Student: Which surface does this nanobody cover on the bacterial potassium transporter TrkA?

Target: MSQQFAILGMGFFGVTVAKELRRQHDKVLGVDRNEARVNALSDVFSHTVVADITEEQALSELSLSDYNAVVIDTDDNLEASMICTLLAREQGAREIWVKAHSDTHYRLLEHLGADHVVYPEYDTGLRVAESLHYQAVMDFIDLGDRQFIVELQTTSRLRENFATIGDLALDPDKLSLLALKRGNKVTKAPSDDTPLEDDDNLILMGDLDDLRSLGKKL

Starting binder: QWQLVESGGGLVQAGGSLRLSCTASGRPVSELYIGWYRQTAGNEREWVAYIFPDGDTDYADSVKGRFTISRDNAKNTVYLQMNSLKPEDTAVYYCAALYRDTDDSGRRKVGFSWGQGTPVTVSS

Predicted starting complex, target first:
């Protein structure tokens, strides 16, 4: 069954979401009040509409309840995002995703009926800071409850001191080694006997402090 | 039409208190998503506190524990009680609300309305 999504507002975030959904062969409606923007971006979407997403009748004509989800990206327009979120909830949107620009905007959007509030600048900033602080950290996923999944790159100096995964002596109560990535190959749950090689990446789960301590050794 | 009118701003010493009022005319405050924002010169308006139709409240982290928003439906007024004021609280305070309306043809709309603002100065 193909999926369909509505992008309300053609901000950079919303357009980026639309491009990936289209690459996945989903149907995507794009809506923006600016006719020139709609015309310039028409190839990004399956269908486009020039409309003001803060006007109740204009939104009702889109039949938002027919879409699997709506994504709201009003650039930095606080009023528009709040009005559109409230209208989308009232008009029966199944799932509402909204871009937030601040902590207080986030909480207001939740109260107005957003199912998911996305905070891209904040989330990406945290990822960049971690990469700058710990040279070994390639990427991470926040699981909640102080648990993370991270990708750590090993160094040749570390390999000189530790020949196998078992030699890392990971505390199983603190860290779980999920996979070893070597070039394009991923080995799930590698054995302790697995040799470490230069530029191996370790996929680990654990507390951020424990992961940071391990990253410094690598 | 309808409007929001703020009052109660002024000059106060650090550590002091003020109570701001936002009176609505033409609509019941109990039906509004209504709250307070503040703005210093050259900056964007910053959300401060909100009260929802069901009576739920929320606050910016910078004012939690010091500010309290409340609603008096009989007076059609929303209050912001500001205690333990700091010089950083100096701003123009605006009341604002999301509201519902129906035009003469029966079309429903949702709008956002600002009051004119009431200045607050907190001196050292």
């Amino acid at each position: 069954m193909s999926q369909q999504f509505a992008i309300l507002g053609m901000g950079f975030f919303g357009v980026t979401v639309a491009k990936e959904l289209r690459r996945q062969h989903d149907k995507v409606l794009g809506v923006d009040r600016n006719e020139a923007r709609v015309n310039a971006l028409s190839d990004v979407f399956s269908h486009t509409v020039v409309a003001d997403i803060t006007e109740e009748q204009a939104l009702s004509e889109l039949s938002l309840s027919d879409y699997n989800a709506v994504v709201i990206d009003t650039d930095d327009n606080l009023e528009a995002s709040m009005i559109c979120t409230l209208l989308a909830r009232e008009q029966g949107a199944r799932e509402i995703w909204v871009k937030a620009h601040s902590d207080t905007h986030y909480r207001l959007l939740e109260h107005l009926g957003a199912d998911h509030v996305v905070y891209p600048e904040y989330d990406t900033g945290l990822r960049v800071a971690e990469s700058l602080h710990y040279q070994a950290v390639m990427d991470f996923i926040d699981l909640g409850d102080r648990q993370f999944i991270v990708e750590l790159q090993t160094t040749s100096r570390l390999r000189e001191n530790f020949a196998t995964i078992g030699d890392l002596a990971l505390d199983p109560d603190k860290l779980s080694l999920l996979a070893l990535k070597r070039g394009n190959k991923v080995t799930k749950a590698p054995s302790d006997d697995t040799p470490l090689e230069d530029d191996d990446n370790l996929i680990l789960m654990g507390d951020l402090d424990d992961l940071r301590s391990l990253g410094k050794k690598l | 039409q309808w409007q929001l009118v703020e009052s109660g701003g002024g000059l106060v010493q650090a550590g002091g208190s003020l109570r701001l009022s936002c009176t609505a005319s033409g609509r019941p405050v109990s039906e509004l998503y209504i709250g307070w924002y503040r703005q210093t010169a050259g900056n964007e308006r910053e959300w401060v506190a909100y009260i929802f139709p069901d009576g739920d409240t929320d606050y910016a982290d910078s004012v939690k524990g010091r500010f309290t928003i409340s609603r008096d439906n009989a007076k059609n007024t929303v209050y912001l009680q500001m205690n333990s004021l700091k010089p950083e609280d100096t701003a123009v305070y605006y009341c604002a609300a999301l509201y519902r309306d129906t035009d003469d043809s029966g079309r429903r709309k949702v709008g956002f309305s600002w009051g004119q603002g009431t200045p607050v100065t907190v001196s050292s």

Tutor: A helical patch, where the target's hydrophobic M82, I83, L86, L87, L108 and L112 lie alongside its E56, E79, E90, R107 and H111. Numbering runs sequentially along each chain, without an antibody scheme. All structures and outcomes here are computed, and none has been tested experimentally.

Student: Binder Y33 rests on target L86 and L112, while binder R100 and R108 form salt bridges with target E90 and E56. What does Y33F+R100V+R108P do?

Tutor: The variant is predicted to bind far more weakly than the starting baseline. No reliable pose emerges, but losing both bridges is a plausible cause.

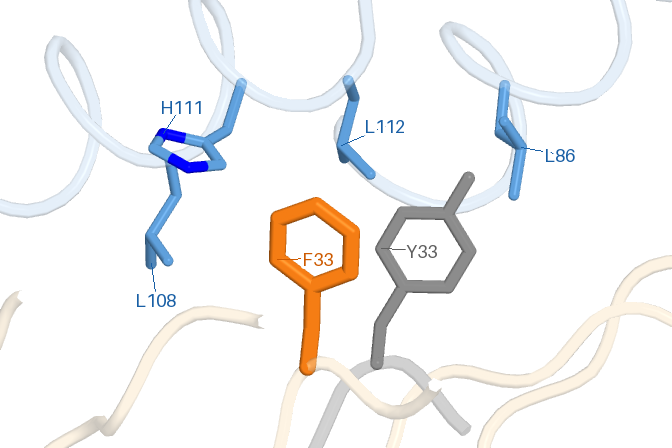
Y33F near target L86 and L112, with the old side chain gray, the new one orange and target residues blue. Here and below, any dashes link polar atoms that lie close in one sampled model; the description keeps to bonds found in a majority of the models.

Student: And R100N+R108Y+F112T? Binder F112, in CDR3, lies against target E79 and M82.

Tutor: Again it is predicted to bind much more weakly, with no dependable placement. Threonine may cover methionine poorly, though both arginines are also gone.

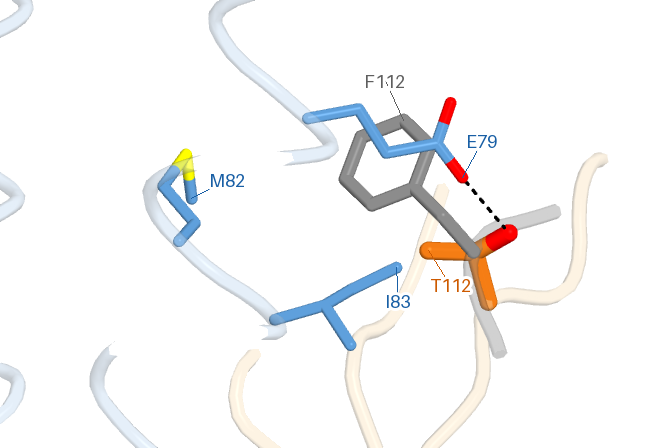
F112T beside target E79 and M82.

Student: What about D56L+Y59F+R100M? In CDR2, D56 grazes target H111, and Y59 has a backbone hydrogen bond to target R107.

Tutor: Predicted binding is far weaker, and the new contacts are uncertain. Methionine cannot pair with target E90, which makes R100 a recurring suspect.

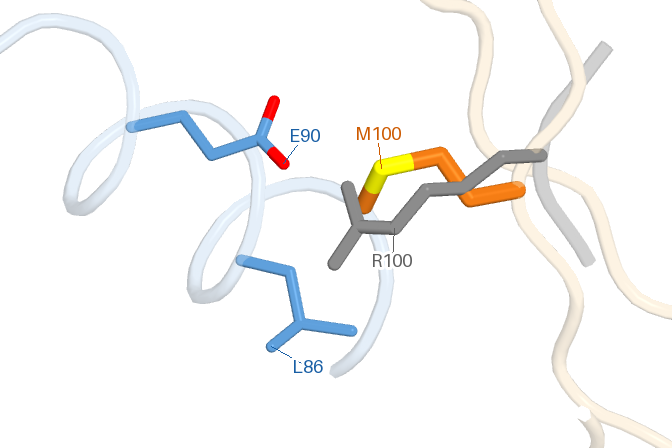
R100M near target L86 and E90.

Student: Binder R107 skims target Q57, and binder V110 sits against target I83, L86 and L87. How does Y33A+R107A+V110Y fare?

Tutor: It is predicted to bind more weakly, without a clear pose. Tyrosine might crowd the valine's site, while alanine at 33 may give up packing.

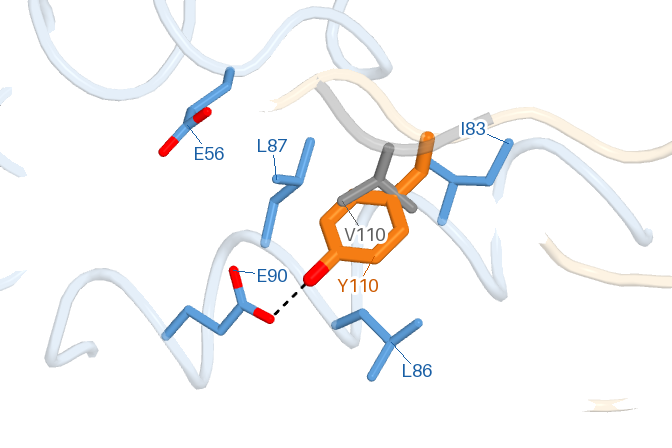
V110Y among target I83, L86 and L87.

Student: Y50F+L98D+R100Y? Binder Y50 touches target L108, and binder L98 meets target M82, I83 and L112.

Tutor: This one is predicted to bind far more weakly and cannot be placed reliably. Burying aspartate among hydrophobic residues is probably costly, as is removing R100's charge.

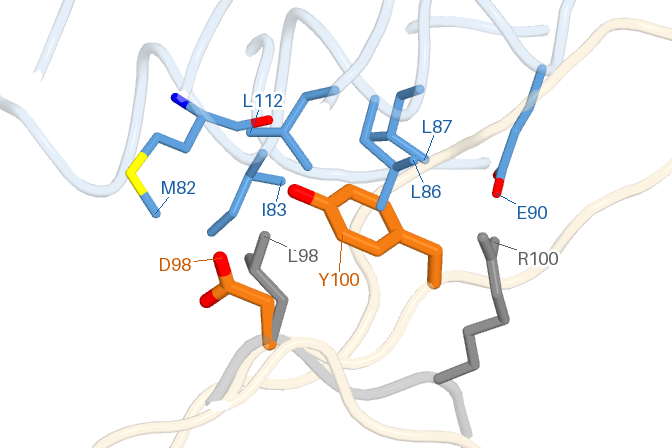
L98D+R100Y overlaid on the baseline pose, near target M82, I83 and E90.

Student: What of R100K+R108K+G111F, changing both bridging arginines and a glycine that brushes target I83?

Tutor: Predicted binding is about the same, so the baseline stays. Binder K100 bridges target E56 and E90, K108 makes a backbone-to-backbone hydrogen bond with that E56, and F111 adds hardly any contact. Lysine seems able to supply the charge at 100.

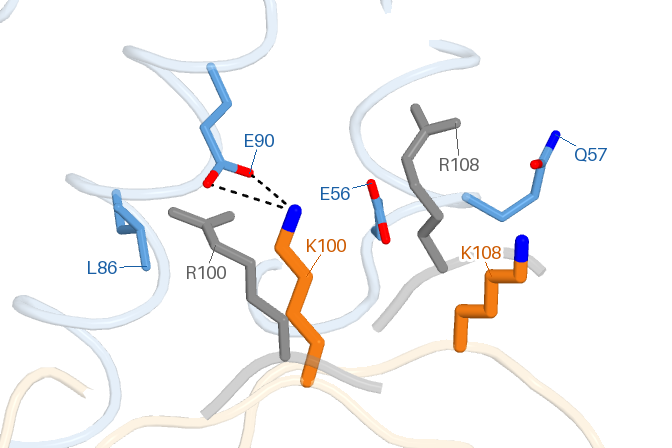
R100K+R108K with target E56 and E90.

Student: Binder F52 leans on target H111. What happens when it changes with the packing tyrosine and that glycine, in Y33E+F52M+G111I?

Tutor: The variant is predicted to bind more weakly. Its pose is unresolved, but glutamate probably suits the target's leucines poorly.

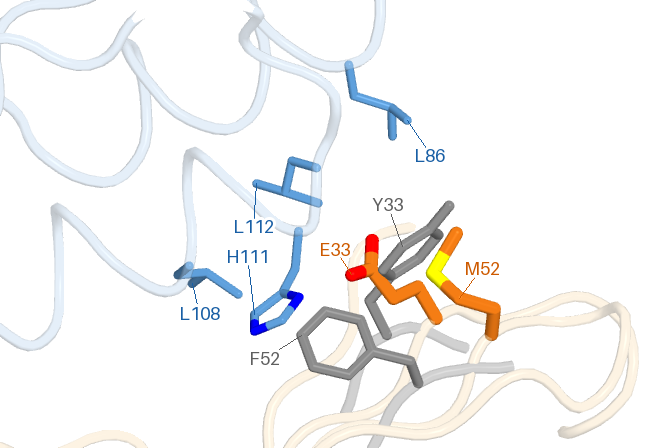
Y33E+F52M near target L86, H111 and L112.

Student: And F52R+R107E+K109G? Besides the contacts with target H111 and Q57, this involves binder K109's backbone hydrogen bond to target E56.

Tutor: It too is predicted to bind more weakly, with no trustworthy pose. The new glutamate might repel target E56, and arginine may fit poorly at 52.

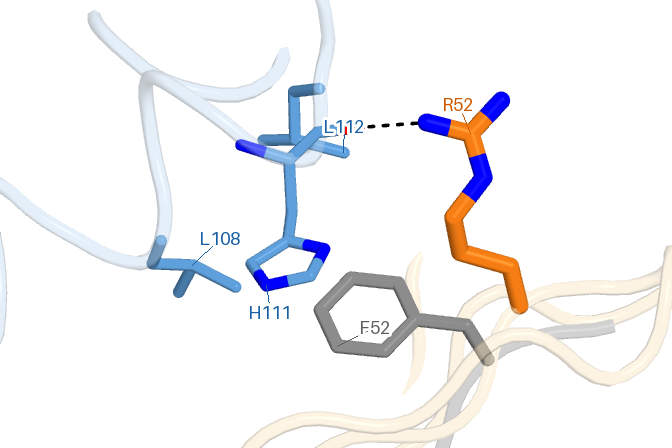
F52R beside target L108 and H111.

Student: Binder D58 forms a salt bridge with target R107 and touches target H111. What about D58W+R108V+V110A, which also replaces an arginine bridging target E56 and the valine on the hydrophobic patch?

Tutor: It is predicted to bind more tightly and becomes the baseline. W58 lies against target R107, V108 against target E90, and A110 against target L87. Binder F52, L98 and R107 gain packing on target L108, L86 and E56, respectively. Added packing apparently outweighs the lost salt bridges, though no single mutation can take credit.

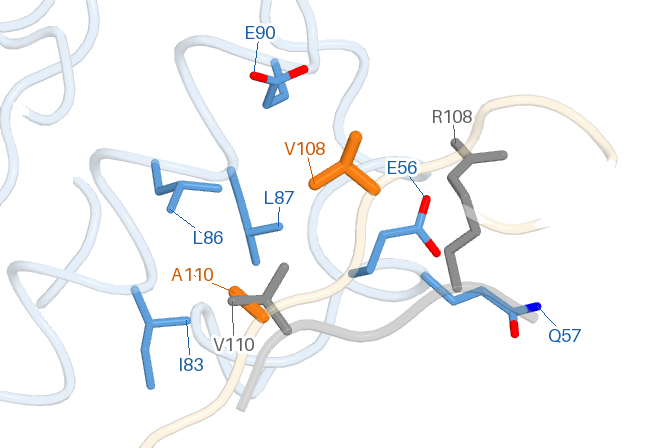
V110A+R108V near target E56, L87 and E90.

Student: Now binder Y33 touches target L112, F52 meets target L108 and H111, and L98 meets target I83, L86 and L112. What does Y33I+F52L+L98F do?

Tutor: This variant is predicted to bind more tightly still, and its mutations carry forward. I33 and L52 both touch target H111, while F98 keeps leucine's partners and adds target M82. The ring may fill the hydrophobic patch better, although binder W47 loses target L108 and binder A110 loses target L87.

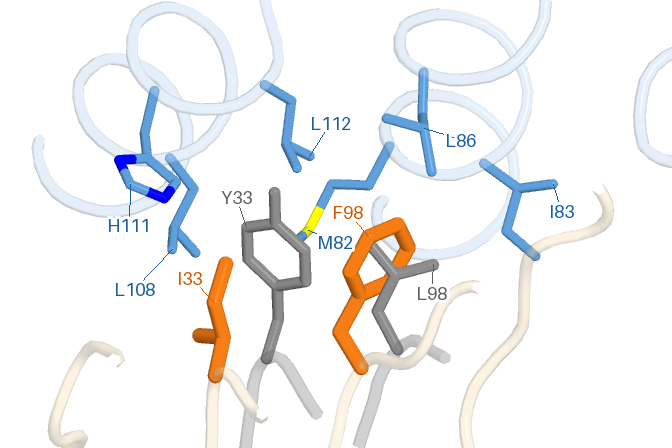
L98F+Y33I with target M82, I83, L86 and H111.

Student: What if those same packing residues undergo I33N+L52N+F98V?

Tutor: Predicted binding becomes far weaker, with no settled pose. Polar asparagines and a small valine probably remove too much hydrophobic contact.

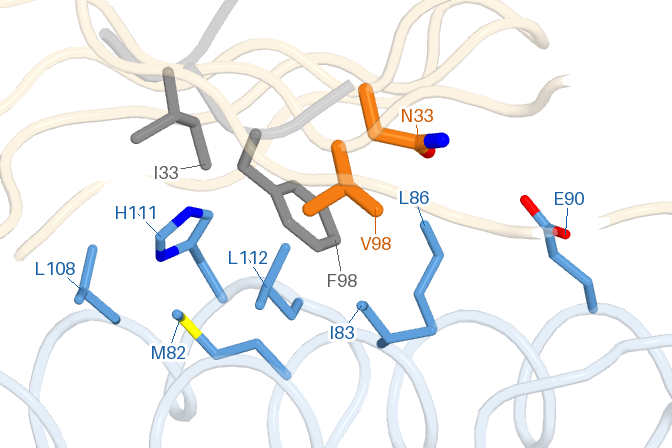
F98V+I33N near target M82, L86 and H111.

Student: And Y50R+L52Y+R100N, at residues contacting target L108, H111 and E90, respectively?

Tutor: It is predicted to bind much more weakly. Its contacts cannot be read confidently, but charge beside leucine and the missing bridge could both hurt.

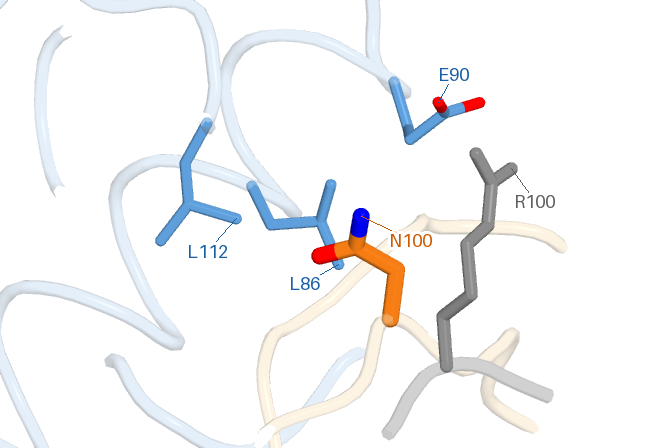
R100N overlaid on the baseline pose, near target L86 and E90.

Student: How about I33Y+I34V+K109S? In CDR1, I33 touches target H111 and I34 has no consistent target contact, while CDR3's K109 rests on target E56.

Tutor: The variant is predicted to bind more tightly and takes over as baseline. The restored Y33 hydrogen-bonds to target H111 and contacts both it and target L112. V34 still lacks a steady partner, and S109 only grazes target E56 and L87. The hydrogen bond may help, but contacts do not explain any contribution from the other mutations.

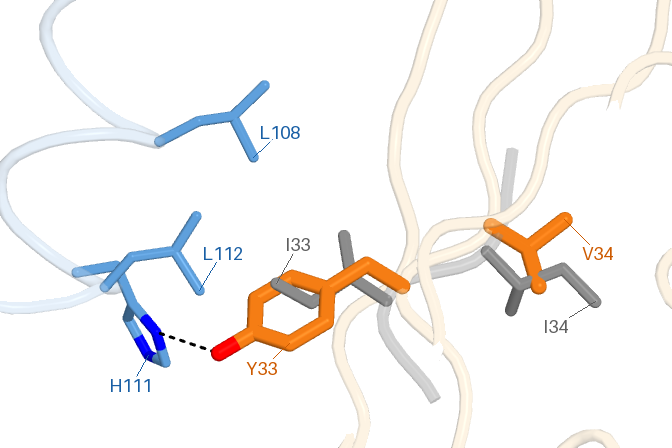
I33Y+I34V with target H111 and L112.

Student: What about L52H+R107K+V108K? Binder L52 touches target H111, binder R107 now bridges target E56, and binder V108 lies on target E90.

Tutor: It is predicted to bind far more weakly, leaving the baseline unchanged. No reliable pose results. Losing nonpolar packing at 52 or 108 may matter, but lysine at 108 is tolerated in an earlier variant, so the cause is unclear.

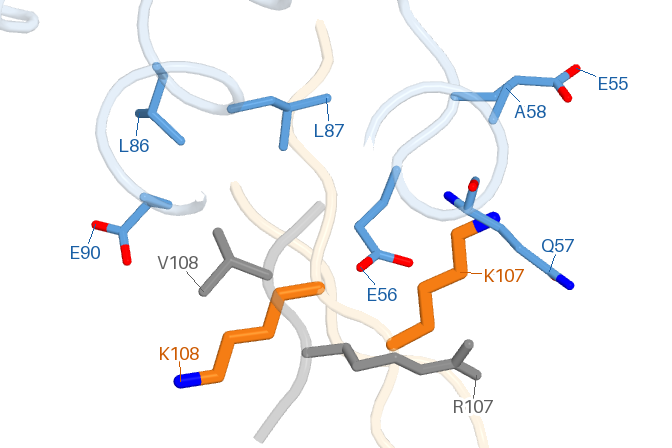
V108K+R107K overlaid on the baseline pose, near target E56 and E90.

Student: Which design comes out best overall?

Tutor: The one carrying I34V+F52L+D58W+L98F+R108V+K109S+V110A: QWQLVESGGGLVQAGGSLRLSCTASGRPVSELYVGWYRQTAGNEREWVAYILPDGDTWYADSVKGRFTISRDNAKNTVYLQMNSLKPEDTAVYYCAAFYRDTDDSGRVSAGFSWGQGTPVTVSS

It is predicted to bind far more tightly than the start, with moderate confidence in the modelled interface.

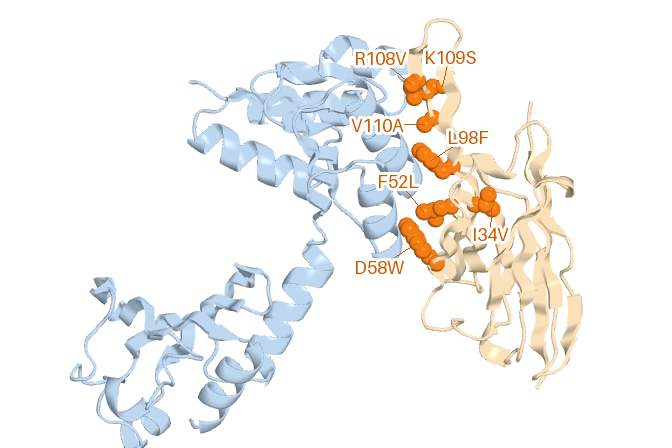
The final complex, with the target pale blue, the binder pale orange and side chains differing from the start as orange spheres.

Student: So what does this target want from a binder?

Tutor: The predictions favor a hydrophobic centre, with binder F98 on target M82, I83, L86 and L112, and binder F112 on target L78, E79 and M82. They favor aromatic W47, Y50 and W58 along target T104, R107 and L108, plus hydrogen-bonding Y33 and nonpolar L52 at target H111. Compact side chains suit binder positions 108 and 110.

For the target's acids, they favor a positive residue at binder 100 for E90, binder R107 for E56, and a hydrogen bond from binder W114 to E79. They disfavor neutralizing position 100, putting acids or small polar residues at 33, 52 or 98, and adding bulk at 110. Since the mutations always come in groups, each preference remains an inference.